# Tuning a nanobody against a DUF3791 protein, substitution by substitution

The target is a DUF3791 domain-containing protein from Schaedlerella.

Target sequence: MSKREQLMEYITQDVVAFLAEDRQLDFAEAMRIFYTSETYERILDEETGLYLEGAAYIYDILTTELDHGGLTQPEY

Starting nanobody (numbered sequentially, not by an antibody scheme): QVQLVESGGGLVQPRGSLRLSCAASGFISDFKFVSWYRQAPGKEREMVSTILIRTGRTNYSDSVKGRFTISRDNAKNTVYLHMNSLKPEDTAVYYCNAFKRGENPWGQGTQVTVSS

Modelled complex:
Amino acid sequence: MSKREQLMEYITQDVVAFLAEDRQLDFAEAMRIFYTSETYERILDEETGLYLEGAAYIYDILTTELDHGGLTQPEY
Amino acid sequence: QVQLVESGGGLVQPRGSLRLSCAASGFISDFKFVSWYRQAPGKEREMVSTILIRTGRTNYSDSVKGRFTISRDNAKNTVYLHMNSLKPEDTAVYYCNAFKRGENPWGQGTQVTVSS
């Protein structure tokens, strides 16, 4: 497993745990939400550098996406 | 489309053990994770355990932590649930479910009955 893949696994583990706890979801459902999110797609793109960020930062992006239906709000 | 078939259920006495198997018709390495769920009569289906296929990392519901162990055998395309210290509350139909983007198959389920 590459270093990038290892870092992504660490981020995923923490982000999914945050989501499951905050929204009272089982772990599998939280993982489905994360793996189908635009946030996950951006992490897969190495040019974003997001896989180098902390899980709390990524989680903030994910919750914004879930609450507003996308990665960016129209007002921004 | 990958199909999943559960087996290994049955009647067992309290504090007994069972091993459930979830055999896939294709490669389980293609999936992100595989989960076991259970549903008792009149209750909502609940997650029991999950395994991330690539890393082997596991997650358990609080109700089964320390008693159940999920594992995988990629060569056999099978995920197992080792159930120990079984209680009447564990009586349910157990289903396996696999996930990857675009594909989320369910098995038909296997009955586990823990007698009193």
């Amino acid at each position: 497993m590459s270093k990038r893949e290892q870092l992504m696994e660490y981020i995923t583990q923490d982000v999914v745990a945050f989501l499951a706890e905050d929204r009272q979801l089982d772990f599998a459902e939280a993982m489905r939400i994360f793996y189908t999110s635009e946030t996950y797609e951006r992490i897969l793109d190495e040019e974003t550098g997001l896989y180098l960020e902390g899980a709390a930062y990524i989680y903030d992006i994910l919750t914004t996406e879930l609450d507003h239906g996308g990665l960016t709000q129209p007002e921004y | 489309q990958v199909q999943l078939v559960e087996s290994g259920g049955g009647l067992v006495q309290p504090r007994g053990s069972l091993r459930l198997s979830c055999a896939a018709s294709g490669f389980i390495s293609d999936f992100k994770f595989v989960s076991w769920y259970r549903q008792a009569p009149g209750k909502e289906r609940e997650m029991v355990s999950t395994i991330l296929i690539r890393t082997g990392r596991t997650n358990y519901s609080d109700s089964v932590k320390g008693r159940f162990t999920i594992s995988r055998d990629n060569a056999k395309n099978t995920v197992y649930l080792h159930m120990n210290s079984l209680k009447p509350e564990d009586t349910a139909v157990y289903y396996c479910n696999a996930f990857k983007r675009g594909e989320n198959p369910w098995g038909q389920g296997t009955q586990v009955t823990v007698s009193s």

Every structure and binding effect described here is a computational prediction, not a measurement.

## Round 1: Leu52→Ile

With Leu52→Ile in CDR2, the nanobody was predicted to bind more tightly than the starting design. Leucine had packed against the target's Phe27 and Met31, a hydrophobic patch on a helix, and isoleucine kept the same partners, so the contacts alone did not explain the gain. Isoleucine branches closer to the backbone, which may have fitted the patch better or steadied CDR2. This variant became the running best.

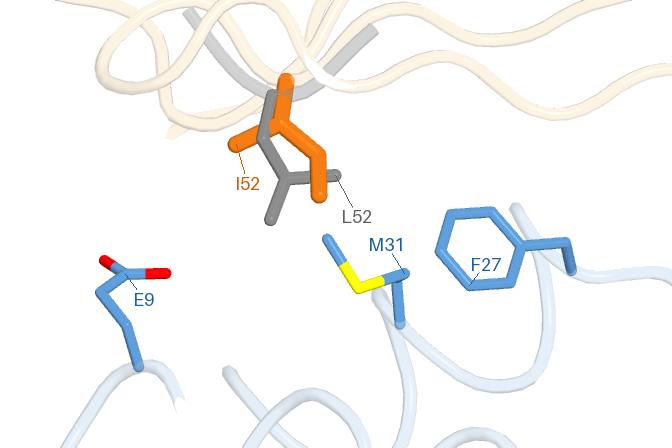
Leu52→Ile beside the target's Glu9, Phe27 and Met31, with the old side chain in gray, the new one in orange and target residues in blue. In every panel, a dashed line is a polar contact in that particular model; the text counts only contacts that most of the models share.

## Round 2: Phe99→Asn

Predicted binding went down with Phe99→Asn in CDR3. The phenylalanine had lain against Arg32, Tyr35 and Thr36 on a target helix. With asparagine, the nanobody adopted a different pose, in which the new side chain hydrogen-bonded to the target's Asp60. A small polar residue probably could not replace the broad ring that helped hold the original arrangement, and Phe99 stayed.

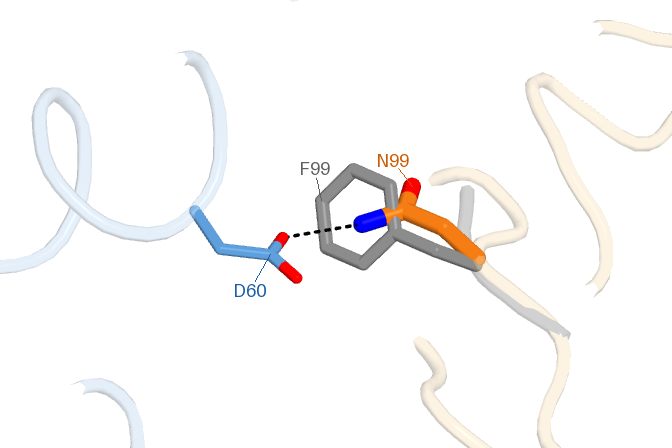
Phe99→Asn with the target's Asp60, the old binder overlaid on the new pose.

## Round 3: Asn59→Leu

The computed effect of Asn59→Leu in CDR2 was strongly unfavorable. Asparagine had rested against the target's Phe27, whereas the leucine variant could not be placed on the target with confidence. A greasy side chain looks like a natural partner for an aromatic ring, but this position may have needed asparagine's compact, polar amide. The substitution was dropped.

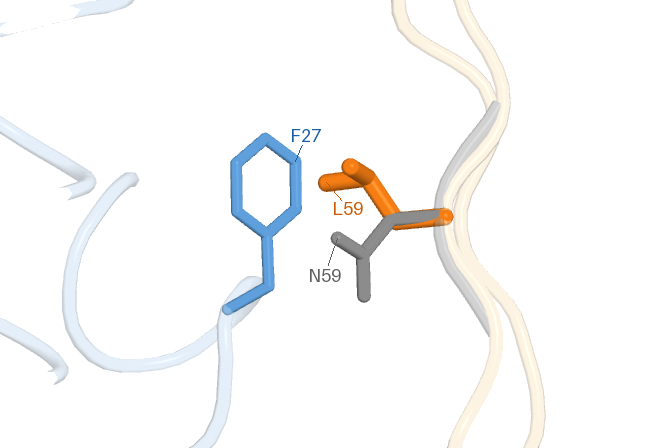
Asn59→Leu near the target's Phe27, overlaid on the earlier design's pose.

## Round 4: Phe33→Leu

When Phe33→Leu was made in CDR1, the modelled affinity fell sharply. Phe33 had sat in the middle of the interface, touching the target's Ala28, Met31, Arg32 and Tyr35 along successive helical turns. No reliable complex emerged with leucine, which is hydrophobic too but probably lacked the size and flat face to cover that stretch. Phe33 was retained.

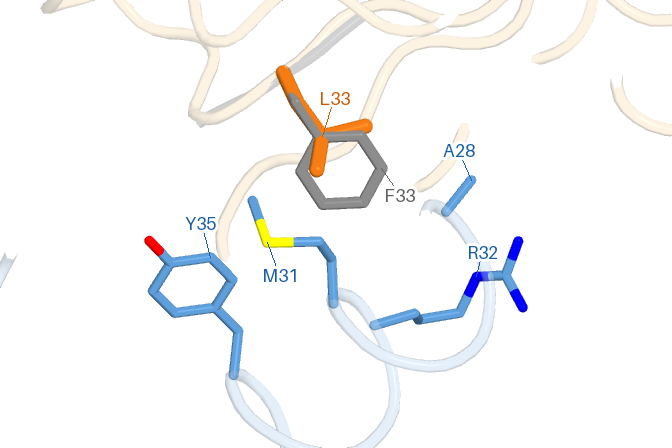
Phe33→Leu overlaid on the earlier pose, with the target's Ala28, Met31, Arg32 and Tyr35.

## Round 5: Phe33→Met and Asn104→Glu

Per the model, Phe33→Met in CDR1 together with Asn104→Glu in CDR3 severely impaired recognition of the target. Before the change, Phe33 had covered the target's helix from Ala28 to Tyr35, and Asn104 had hydrogen-bonded to the target's Arg32. Glutamate could in principle pair with that arginine, but the variant had no dependable pose in which to check. Losing the ring was a plausible cause, given round 4, though the two effects could not be separated. Neither substitution was kept.

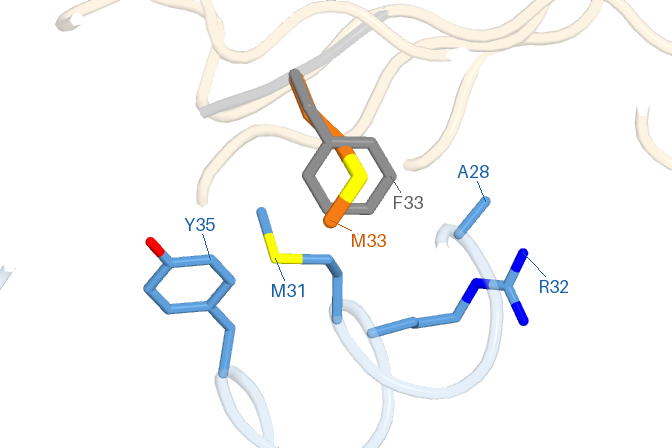
Phe33→Met overlaid on the earlier pose, beside the target's Ala28, Met31, Arg32 and Tyr35.

## Round 6: Phe99→Leu

Phe99→Leu was predicted to make binding far looser than in the running best. The ring's packing against the target's Arg32, Tyr35 and Thr36 gave way to an uncertain placement of the whole nanobody. Since both a polar and an aliphatic replacement had now fared worse, this CDR3 position seemed to need a large aromatic surface, beyond simple hydrophobicity. Phe99 stayed again.

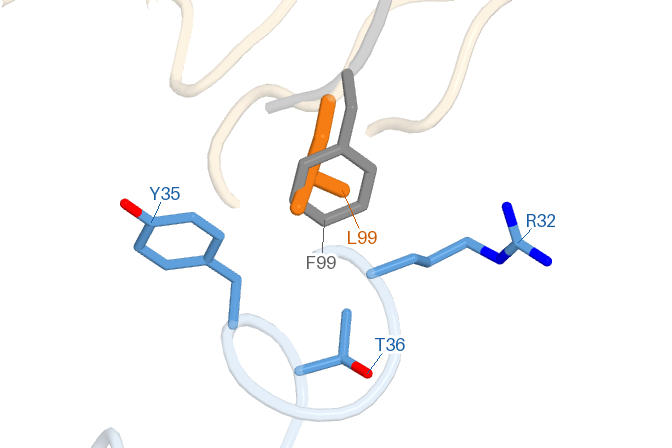
Phe99→Leu with the target's Arg32, Tyr35 and Thr36.

## Round 7: Asn59→Ile

Computed binding dropped steeply with Asn59→Ile. As with leucine, a design in which asparagine touched the target's Phe27 became one with no trustworthy binding mode. Moving the branch point did not help, suggesting that the position tolerated branched hydrophobic side chains poorly, although the contacts did not reveal why. Asn59 remained.

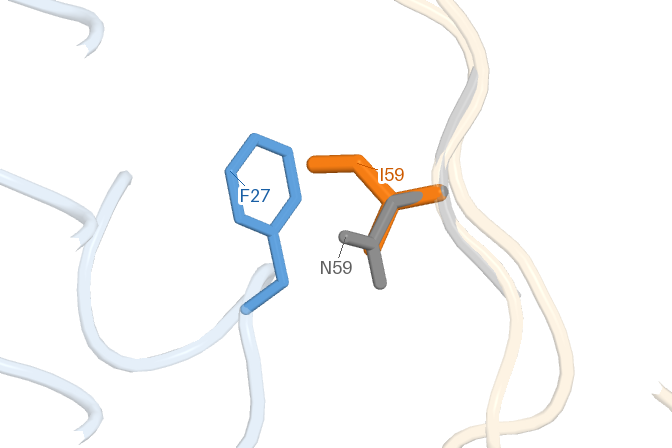
Asn59→Ile beside the target's Phe27, overlaid on the earlier design's pose.

## Round 8: Arg57→Phe

Arg57→Phe in CDR2 had a favorable effect on predicted binding. Arginine had packed against the target's Gln13, and phenylalanine kept that contact while also reaching the target's Phe27. Nearby, the binder's Ile52 picked up Gln13, and its Arg54 gained packing against the target's Glu5 and Glu9.

Replacing a flexible, charged chain with a ring probably extended the hydrophobic cluster around Phe27 and helped seat CDR2. The variant became the running best.

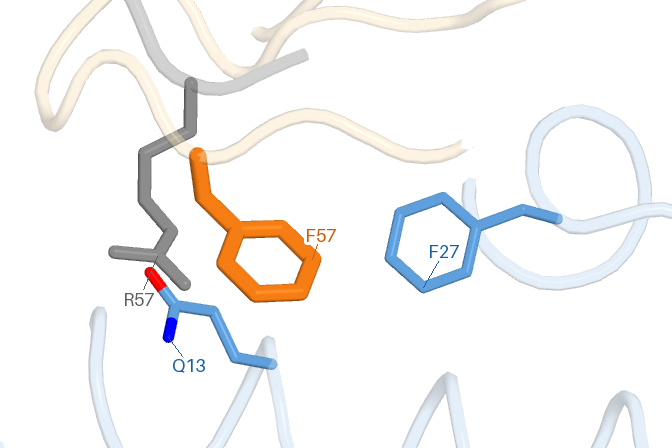
Arg57→Phe with the target's Gln13 and Phe27.

## Round 9: Lys32→Asp and Arg101→Lys

With Lys32→Asp in CDR1 and Arg101→Lys in CDR3, the predicted affinity climbed. Asp32 kept lysine's packing against the target's Tyr35 but lost its hydrogen bond to Tyr40. Lys101 preserved the salt bridge to the target's Glu41 while giving up arginine's packing on Tyr40.

CDR2 contacts shifted too. The binder's Thr50 gained the target's Met31 and Thr55 gained Met1, while Ile52 lost Gln13 and Arg54 lost Met1 and Glu9. A small reseating of the nanobody may have helped, but this round could not divide the credit. Both substitutions were carried forward.

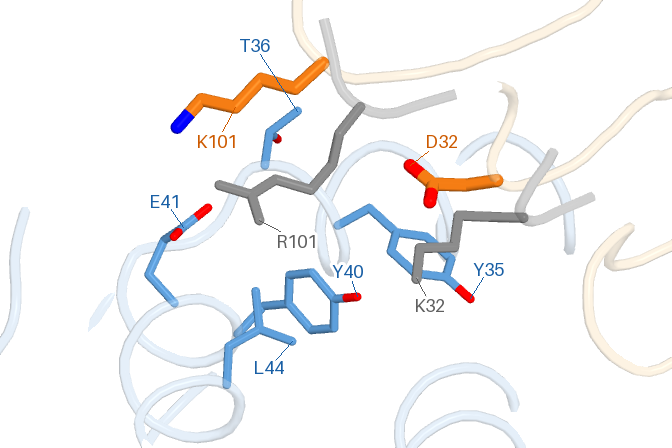
Lys32→Asp and Arg101→Lys with the target's Tyr35, Thr36, Tyr40, Glu41 and Leu44.

## Round 10: Asp32→Lys

According to the model, the reversal Asp32→Lys weakened recognition of the target. Lysine still touched the target's Tyr35 and restored the hydrogen bond to Tyr40. The binder also regained contacts from Arg54 to Met1, Phe99 to Tyr35 and Asn104 to Arg32, but lost those from Thr50 to Met31 and Thr55 to Met1.

Because Lys101 stayed in place, this comparison showed that aspartate was preferred in its own right, perhaps for how it let the nanobody sit. Extra hydrogen bonds did not guarantee a better design, and Asp32 was kept.

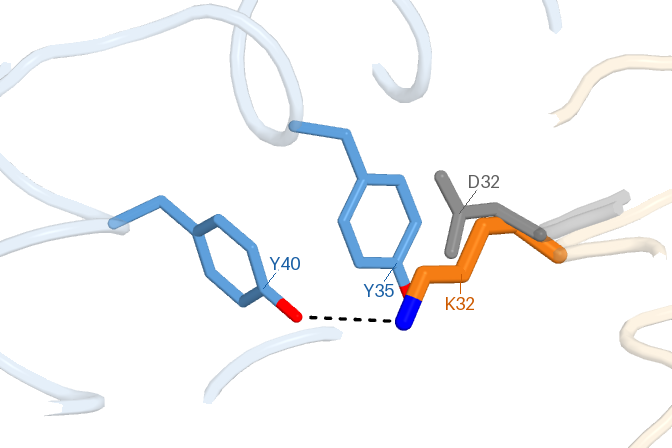
Asp32→Lys with the target's Tyr35 and Tyr40.

## Round 11: Phe99→Trp

Phe99→Trp gave predicted binding that was about indistinguishable from the running best. Phenylalanine had been touching the target's Arg32 and Thr36, and the larger ring added Tyr35. Elsewhere, the binder's Thr50 lost Met31 and Thr55 lost Met1, which may have offset that gain. Tryptophan's tolerance here fitted the idea of an aromatic requirement, but with no clear advantage, Phe99 remained.

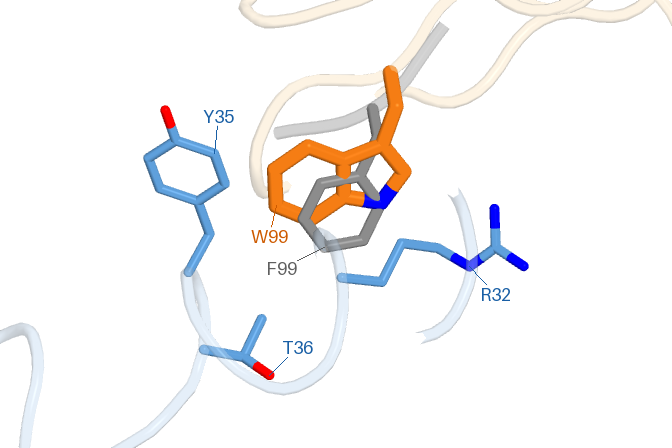
Phe99→Trp with the target's Arg32, Tyr35 and Thr36.

## Round 12: Thr55→Ile

Modelled binding declined with Thr55→Ile in CDR2. Threonine had touched the target's Met1, at the start of the chain, and Glu9, on a helix. Isoleucine kept only Glu9. Trading a hydroxyl for more hydrocarbon probably suited this acidic neighbor poorly, and the substitution was not taken up.

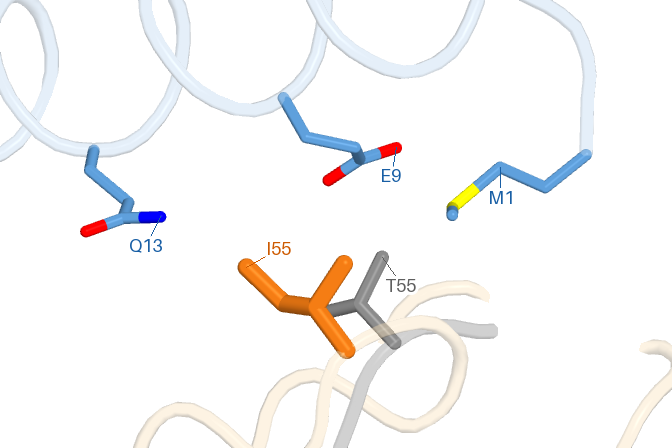
Thr55→Ile with the target's Met1, Glu9 and Gln13.

## Round 13: Ser35→Asp

The predicted effect of Ser35→Asp in CDR1 was heavily unfavorable. Serine had only grazed the target's Ala28, yet the aspartate variant yielded no convincing complex. A larger, charged group at this spot may have crowded the interface or been shielded from water without a partner. Even a residue with so little contact could matter, and Ser35 stayed.

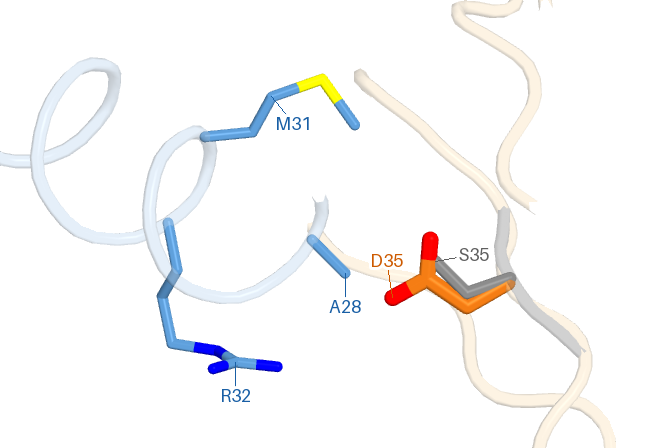
Ser35→Asp overlaid on the earlier pose, near the target's Ala28, Met31 and Arg32.

## Round 14: Thr55→Ser

When Thr55→Ser was made, the computed affinity rose. Serine kept the contact with the target's Glu9 and let go of Met1, while the binder's neighboring Arg54 gained packing against both.

Isoleucine had also lost Met1, so that loss could not explain the opposite outcomes. More likely, a small polar residue suited Glu9 and left room for Arg54 to settle against the target. This variant became the running best.

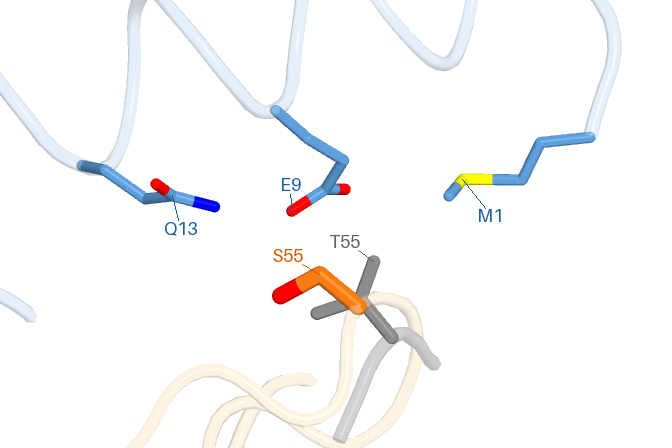
Thr55→Ser with the target's Met1, Glu9 and Gln13.

## Round 15: Ile52→Leu

In the model, returning to leucine with Ile52→Leu greatly impaired recognition. Either side chain packed against the target's Met31, but the surroundings changed. The binder's Thr50 lost Met31, and Arg54 lost Met1 and Glu9. New hydrogen bonds, from the binder's Ser55 to Glu9 and Asn97 to Arg32, did not compensate.

The result agreed with round 1 and suggested that isoleucine's shape helped position the rest of CDR2. Ile52 was retained.

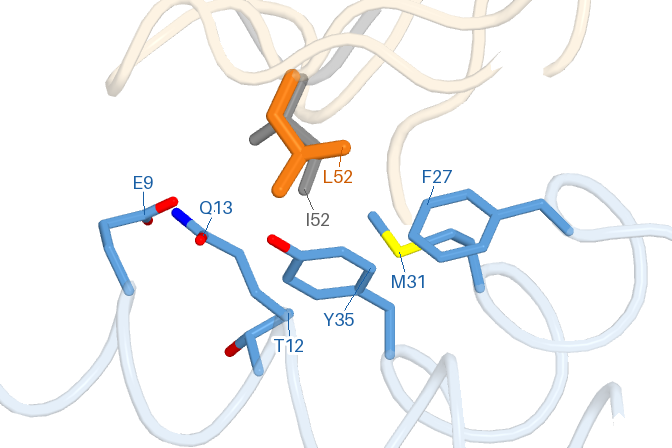
Ile52→Leu among the target's Glu9, Thr12, Gln13, Phe27, Met31 and Tyr35.

## Round 16: Asp32→Gly and Arg54→Gly

Asp32→Gly in CDR1 with Arg54→Gly in CDR2 was predicted to bind far more loosely than the running best. Gly32 only brushed the target's Tyr35, where aspartate had packed. Gly54 lost arginine's salt bridge to the target's Glu5 and hardly reached Met1 or Glu9. The binder's framework Tyr37 also lost its hydrogen bond to the target's Arg32, and Thr50 lost Met31, although Phe99 gained Tyr35.

Lost charge pairing, lost packing and more flexible loops could all have contributed, and neither substitution could be singled out. Both were discarded.

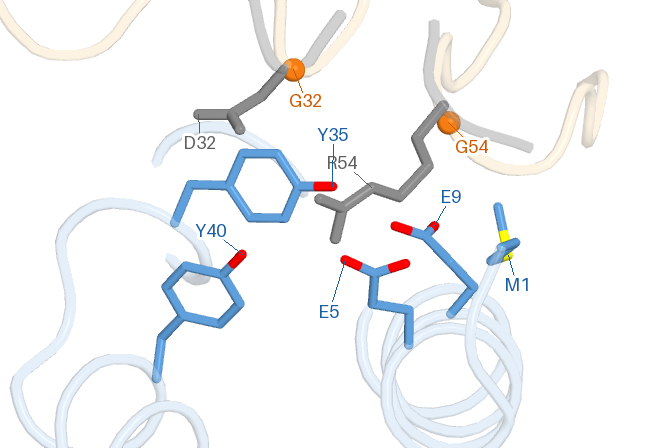
Asp32→Gly and Arg54→Gly with the target's Met1, Glu5, Glu9, Tyr35 and Tyr40.

## Round 17: Asp32→Leu and Phe57→Asn

Predicted binding went down sharply with Asp32→Leu in CDR1 and Phe57→Asn in CDR2. Leucine packed against the target's Tyr35, as aspartate had. Asn57 still touched the target's Gln13 but no longer reached Phe27, and the binder's Arg54 lost its packing on Glu9. Giving up the ring contact from round 8 was a plausible explanation, though the change at position 32 may have shared responsibility. The running best was unchanged.

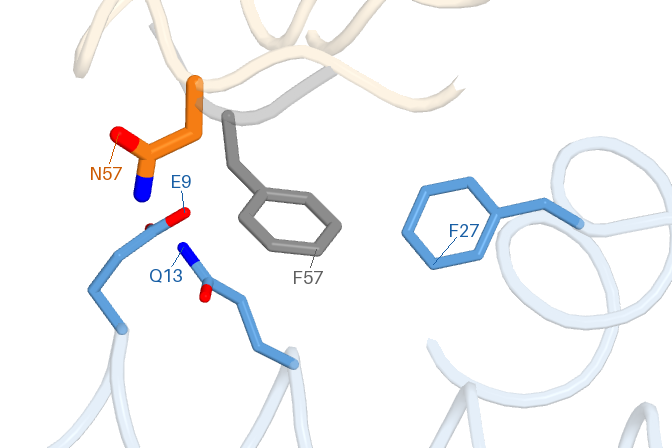
Phe57→Asn with the target's Glu9, Gln13 and Phe27.

## The final design

The best design overall came from round 14 and carried Lys32→Asp, Leu52→Ile, Thr55→Ser, Arg57→Phe and Arg101→Lys. It was predicted to bind far better than the starting nanobody, with a confidently modelled interface.

Final sequence: QVQLVESGGGLVQPRGSLRLSCAASGFISDFDFVSWYRQAPGKEREMVSTIIIRSGFTNYSDSVKGRFTISRDNAKNTVYLHMNSLKPEDTAVYYCNAFKKGENPWGQGTQVTVSS

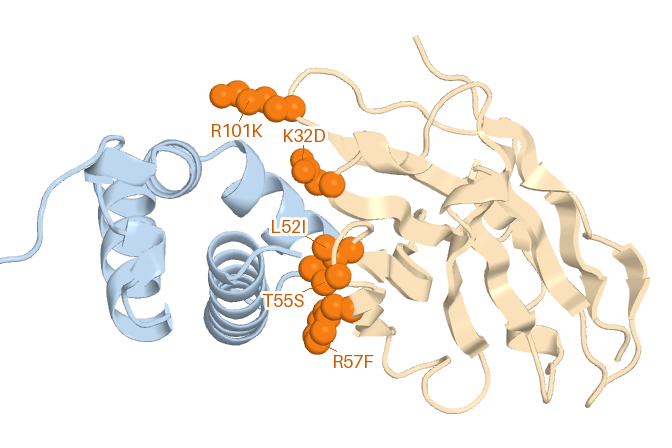
The whole final complex, with the target in pale blue, the binder in pale orange and the side chains that differ from the start as orange spheres.

## What this target wants from a binder

The predictions favored aromatic rings against the target's helical surface from Phe27 to Thr36. The binder's Phe33 covered Ala28, Met31, Arg32 and Tyr35, while Phe99 lay on Arg32 and Thr36, with tryptophan about as good there. Phe57 linked Phe27 to Gln13, and isoleucine was preferred to leucine at position 52, against Met31. The binder's Tyr37, Met47 and Thr50 also contacted this surface but were never varied.

Around that core, the favored design placed positive charges opposite target glutamates, with Arg54 at Glu5 and Lys101 at Glu41, though neither salt bridge was tested alone. Small polar residues did best at the remaining tested sites: Ser55 beside Glu9, Asp32 on Tyr35, Asn59 on Phe27 and Ser35 near Ala28.

The predictions argued against leucine at binder positions 33, 52 and 99, asparagine at 99, branched hydrophobic residues at 59, isoleucine at 55, aspartate at 35 and lysine at 32. Overall, they favored well-fitted packing over additional hydrogen bonds.